# Editing an antibody Fv against a cubilin CUB domain

The target was a CUB domain of the cubilin homolog from Drosophila melanogaster.

Target sequence: CGSIYNALSGKFTSPYYPASYPPNIECLWLLEASMGNSLSLTLESMDLEKSESCNRDYLEVREESESGQLIGVYCGNEVPGVIHSRGAIWMKFKSDDDNVGEGFMASYNYE

Starting Fv, numbered sequentially along each chain: VH: QVQLVQSGAEVKKPGASVKVSCKAFGYTFTNYAFHWVRQAPGQGLEWVGWIISNNGLINYAQKFQGRVTMTRDTSISTAYMELSRLRSDDTAVYYCARLEKSKRLKYIWGQGTMVTVSS VL: DIQMTQSPSSVSASVGDRVTIACRASESIIYVLNWYQQRPGKAPQLLIYAASKLSSGVPSRFSGSGSGTDFTLTINSLQPEDFATYYCQQGLSPSWTFGGGTKLEIK

All structures and binding outcomes described here came from computation, and none was measured.

## CDR-L3 and CDR-H3

The first mutant, VL S93W, ranked far lower than the starting design, which served as the baseline. The CDR-L3 serine had no stable contact with the target, and the mutant could not be placed reliably. No lost contact explained the drop, though the bulky indole may have disturbed a loop whose other residues met target T13, P15 and Y16.

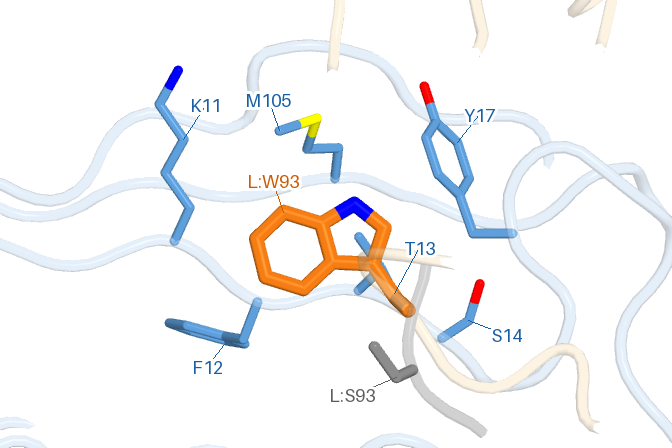
VL S93W laid onto the baseline pose near target T13, S14 and Y17, with the old side chain gray, the new one orange and target residues blue. In every panel, a dashed line is a polar contact in that particular model; a bond that most other predictions lack is treated as absent in the text.

VH K101R left computed binding about the same. The CDR-H3 lysine had no lasting partner, whereas arginine formed a salt bridge with target D47, and VH L99 and L105 gained packing against target S20. An exposed charge pair may barely repay the cost of shedding water. The edit was not kept.

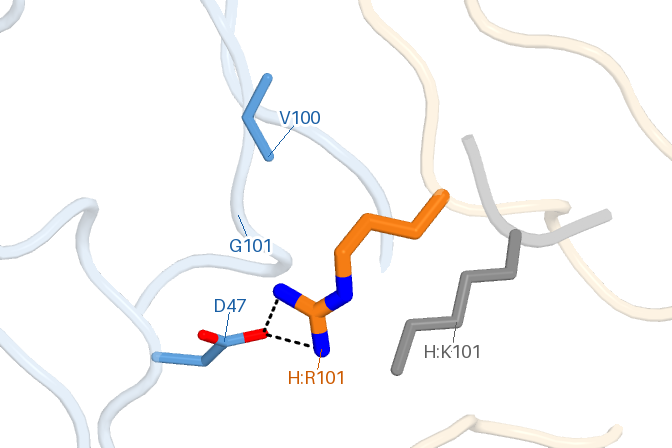
VH K101R with target D47, V100 and G101.

## Around target P15, Y16 and P18

Together, VH A33S and VL S93W ranked lower than the baseline. The CDR-H1 alanine had rested against target P18, and the mutant's binding geometry was uncertain. The loss was milder than with VL S93W alone, so there was no sign that the serine added harm.

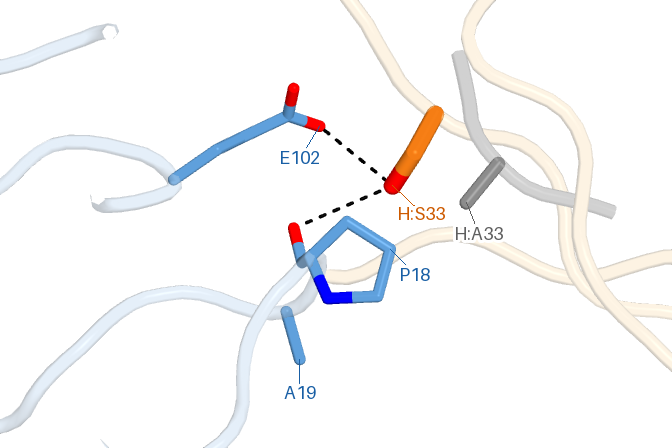
VH A33S with target P18, A19 and E102.

With VL A50V, the ranking was essentially unchanged. This CDR-L2 position kept its backbone hydrogen bond to target Y16, and the larger side chain added packing against target Y16 and P22. There seemed to be room for valine but little reward for filling it, and alanine stayed.

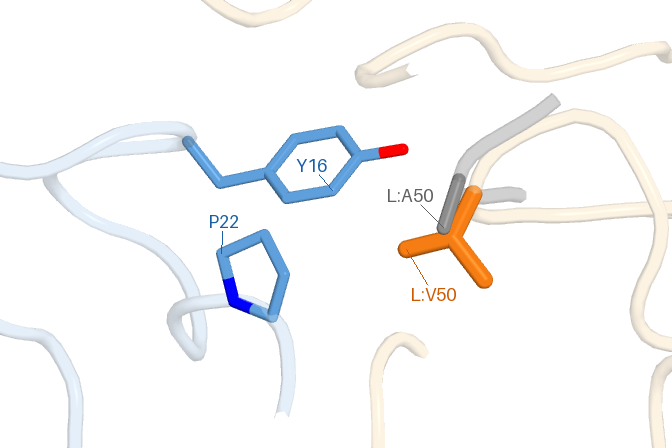
VL A50V with target Y16 and P22.

Computed binding went down for VH A33T with VL L92M. In the baseline, the alanine lay against target P18 and the leucine against target P15, but the mutant gave no dependable pose. Either a branched, polar threonine or a more flexible methionine could have fitted its proline less well, and the pair did not reveal which.

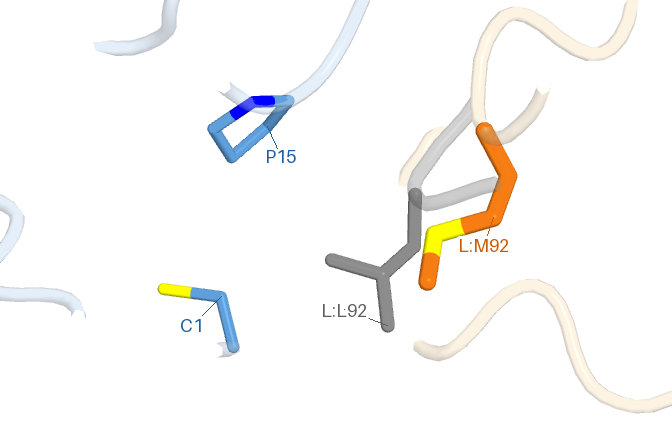
VL L92M with target C1 and P15.

## CDR-L1 and the surrounding loops

The mutant carrying VH N55Y and VL N34V ranked far lower. VH N55 had only grazed target S45, while VL N34 had both packed against target Y16 and hydrogen-bonded to it. Valine's side chain cannot make that bond, a plausible cause, although the new complex was too uncertain to inspect and the tyrosine's share was unknown.

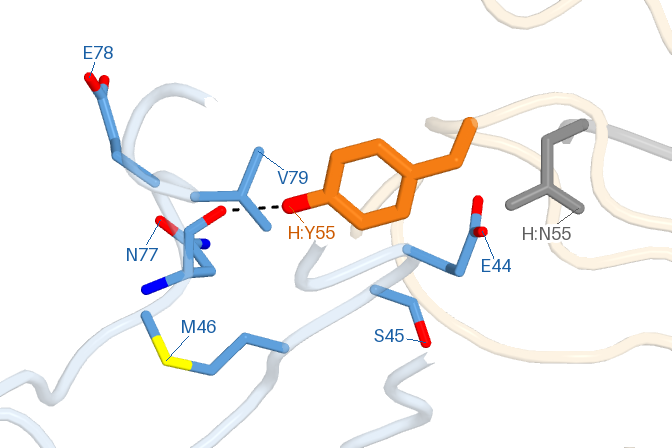
VH N55Y with target E44, S45 and M46.

Combining VL V32W with VL N34L sent computed binding sharply down. VL V32 had sat against target P15 and Y16, and no trustworthy placement emerged for the mutant. Tryptophan may have crowded that spot, while leucine, though close to asparagine in size, lacked the amide that bonded to target Y16.

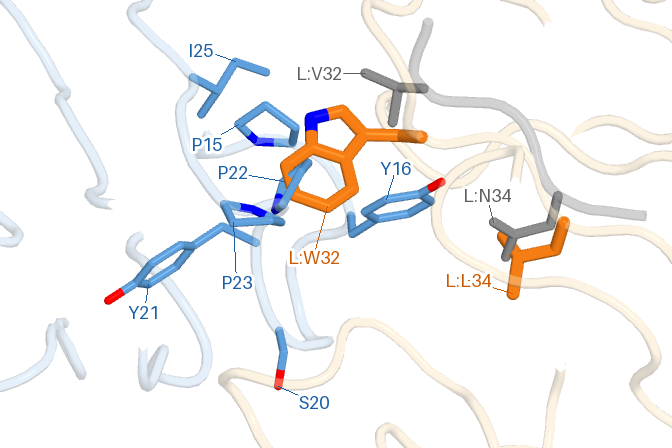
VL V32W and VL N34L laid onto the baseline pose near target P15, Y16 and P22.

VL I30L with VL L92N also ranked far below the baseline. The original side chains made nonpolar contacts with target C1 and P15, respectively, and their replacements could not be located with confidence. A polar amide beside a proline ring or the altered branching at VL 30 might have been responsible.

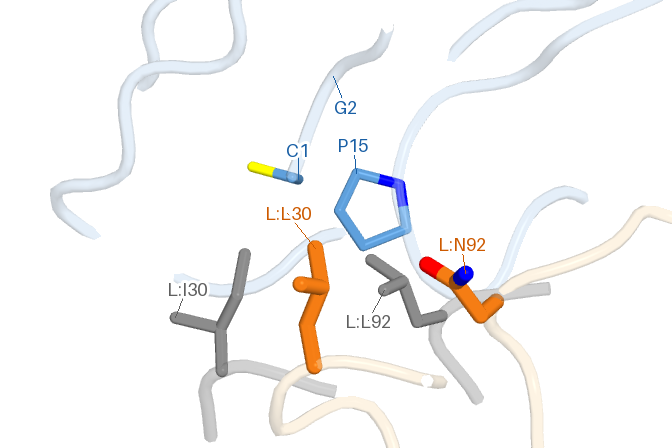
VL I30L and VL L92N with target C1, G2 and P15.

## CDR-H3 beside target S20 and Y21

VH R104Q ranked higher and became the baseline. Arginine had hydrogen-bonded to the backbone of target Y21, whereas glutamine held no persistent contact. The gains lay elsewhere: VH S102 formed hydrogen bonds to the backbone and side chain of target S20, and VH L57 packed against target E44, although VH H35 lost its packing on target P18. The shorter, neutral residue may have let the heavy chain settle more favorably.

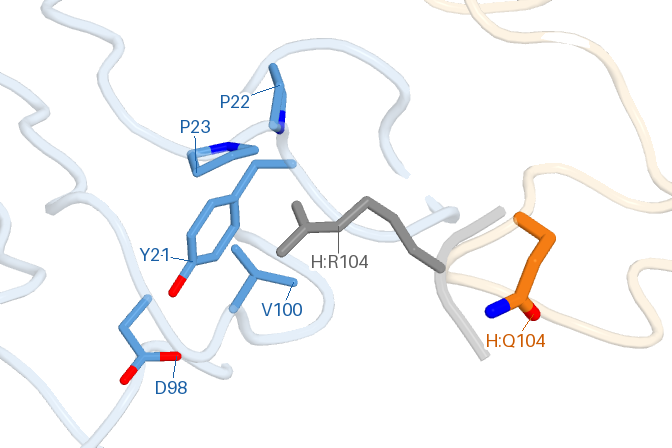
VH R104Q with target Y21, P22, P23 and D98.

On this new baseline, VH S102Y brought computed binding down. Serine's hydrogen bonds to target S20 gave way to tyrosine packing against target E102. Both residues carry a hydroxyl, but tyrosine probably held it too far from the backbone to serve the same partner.

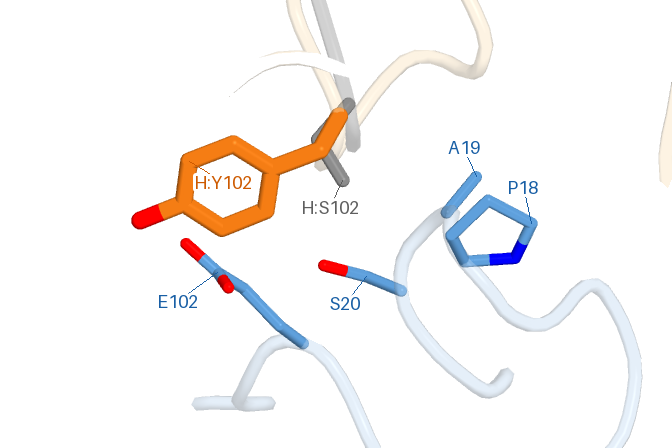
VH S102Y with target A19, S20 and E102.

## Target Y16 and the K11–T13 strand

A large fall in computed binding followed VH N59Q with VL N34I. VH N59 had made only glancing contact with target K11, and the mutant's pose was unresolved. The edits were not separated, but once again a hydrocarbon side chain had replaced the amide that bonded to target Y16.

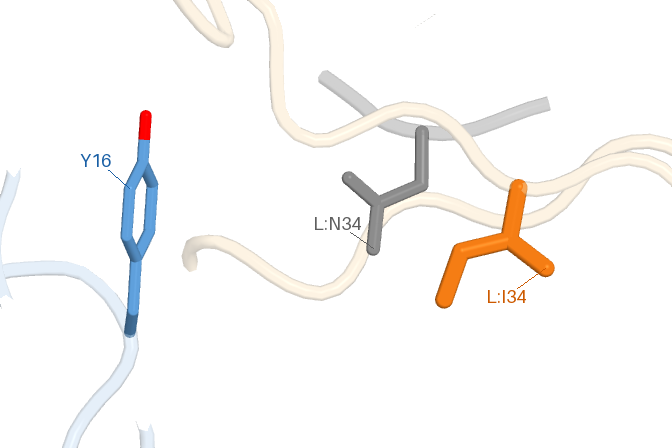
VL N34I with target Y16.

VH H35Q paired with VL S93W ranked much lower. The histidine had only brushed target P18, and neither new residue engaged the target consistently. The Fv shifted, losing the packing of VH W50 against target M105 and the bonds from VH S102 to target S20. Every mutant containing VL S93W had ranked lower, making it the likelier cause without clearing VH H35Q.

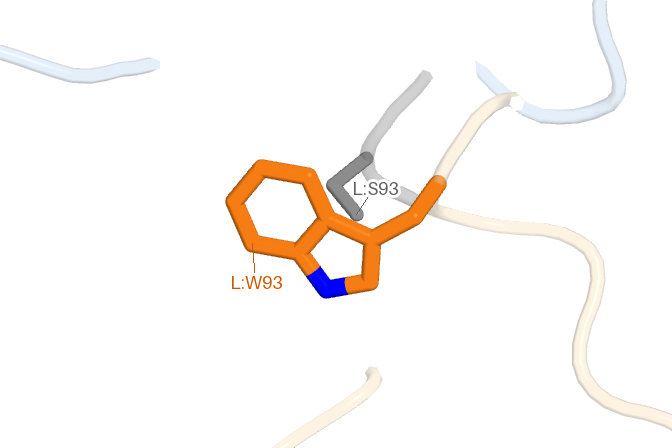
VL S93W, with no target residue near enough to be drawn.

VL P94A made no appreciable difference to the ranking. Proline had touched target F12 and T13, while alanine reached only T13. The ring and its extra contact therefore appeared dispensable, though the baseline retained proline.

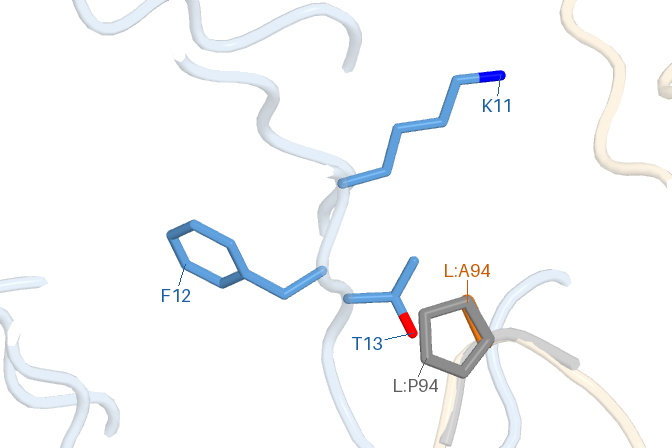
VL P94A with target K11, F12 and T13.

## CDR-H3 between target V100 and Y16

Computed binding held steady with VH K103Q. Glutamine preserved lysine's packing against target V100 and also reached target S20, while VH S102 gained a hydrogen bond to target E102. The positive charge seemed unnecessary, but the added contacts brought no clear benefit and the edit was not carried forward.

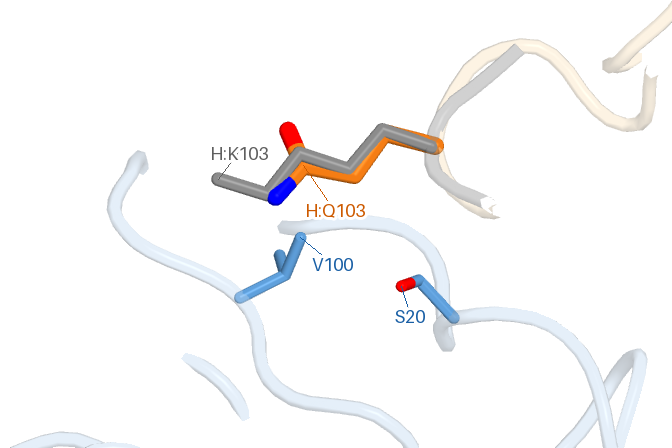
VH K103Q with target S20 and V100.

For VH L105Y with VL K53S, computed binding went up, and both edits joined VH R104Q in the baseline. Tyrosine kept leucine's contact with target Y16, added packing against target A19 and hydrogen-bonded to the backbone of target S20. VH S102 also bonded to target E102. Neither lysine nor serine at VL 53 had a stable target contact. The tyrosine, offering both a flat surface and a polar tip, was the more visible explanation, but neither edit was tested alone.

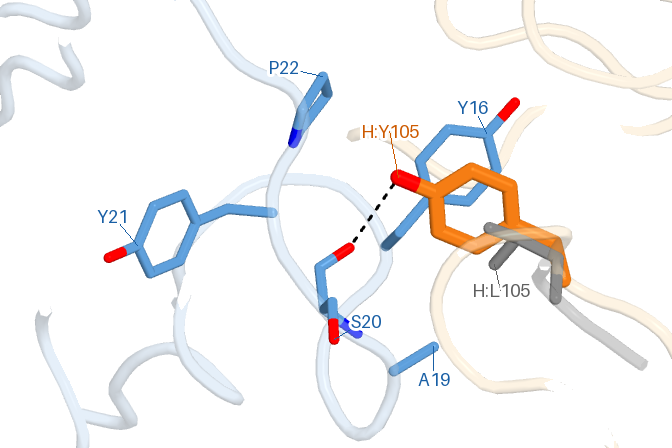
VH L105Y with target Y16, A19 and S20.

## CDR-L1 and CDR-H2

VL N34V on its own ranked far lower than this baseline. Asparagine's hydrogen bond and packing with target Y16 dwindled to a marginal touch from valine. This isolated the edit and agreed with the paired mutants carrying valine, leucine or isoleucine here, suggesting that target Y16 needed a well-placed polar partner.

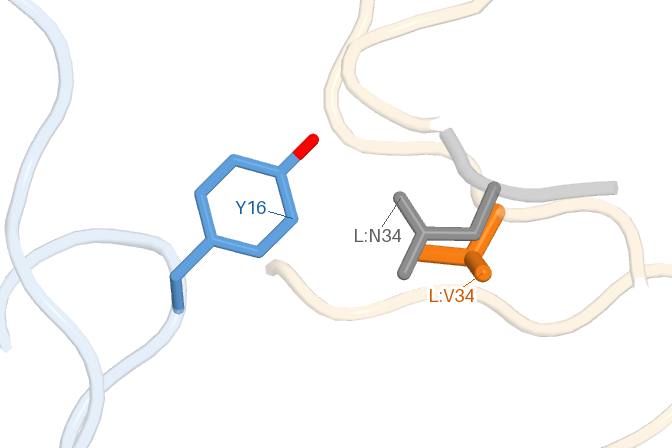
VL N34V with target Y16.

VH L57T drove computed binding steeply down. Leucine had lain against target E44, whereas threonine contacted target M105 instead. Packing was also lost between VH K103 and target V100, and between VL P94 and target F12. Since VL P94A had shed the latter contact harmlessly, the likelier cause was the loss of leucine's nonpolar reach, which may have steadied this edge of the interface.

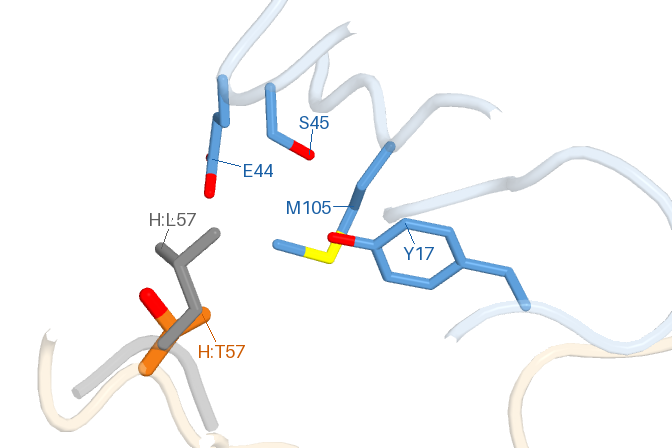
VH L57T with target Y17, E44, S45 and M105.

## The whole interface

The best design carried VH R104Q, VH L105Y and VL K53S. It ranked far higher than the start, and its interface was predicted with moderate confidence.

Final sequences: VH: QVQLVQSGAEVKKPGASVKVSCKAFGYTFTNYAFHWVRQAPGQGLEWVGWIISNNGLINYAQKFQGRVTMTRDTSISTAYMELSRLRSDDTAVYYCARLEKSKQYKYIWGQGTMVTVSS VL: DIQMTQSPSSVSASVGDRVTIACRASESIIYVLNWYQQRPGKAPQLLIYAASSLSSGVPSRFSGSGSGTDFTLTINSLQPEDFATYYCQQGLSPSWTFGGGTKLEIK

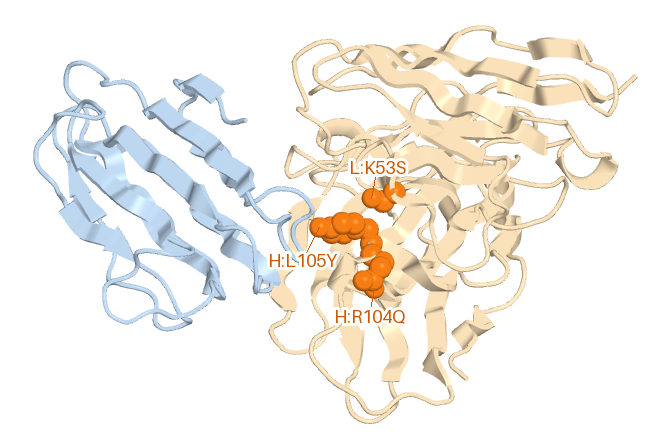
The final complex, with the target pale blue, the binder pale orange and the side chains changed by VH R104Q, VH L105Y and VL K53S as orange spheres.

The predictions favored a binder that enclosed the target loop from P15 to P23, especially Y16. That tyrosine made hydrogen bonds with the amide of VL N34 and the backbones of VL L33, A50 and G91, and packed against VL V32 and VH Y105. Nonpolar side chains covered the nearby prolines: VL V32 and L92 met target P15, while VH A33, W50 and I52 met target P18, although the last two were never varied.

In the heavy chain, the preferred combination was leucine at 57, a small hydrogen-bonding serine at 102, glutamine over arginine at 104, and tyrosine at 105, the last tested only alongside VL K53S. VH 101, VH 103, VL 50 and VL 94 tolerated modest edits, and extra contacts alone did not raise computed binding. The predictions argued against aliphatic residues at VL 34, tryptophan at VL 93, tyrosine at VH 102 and threonine at VH 57.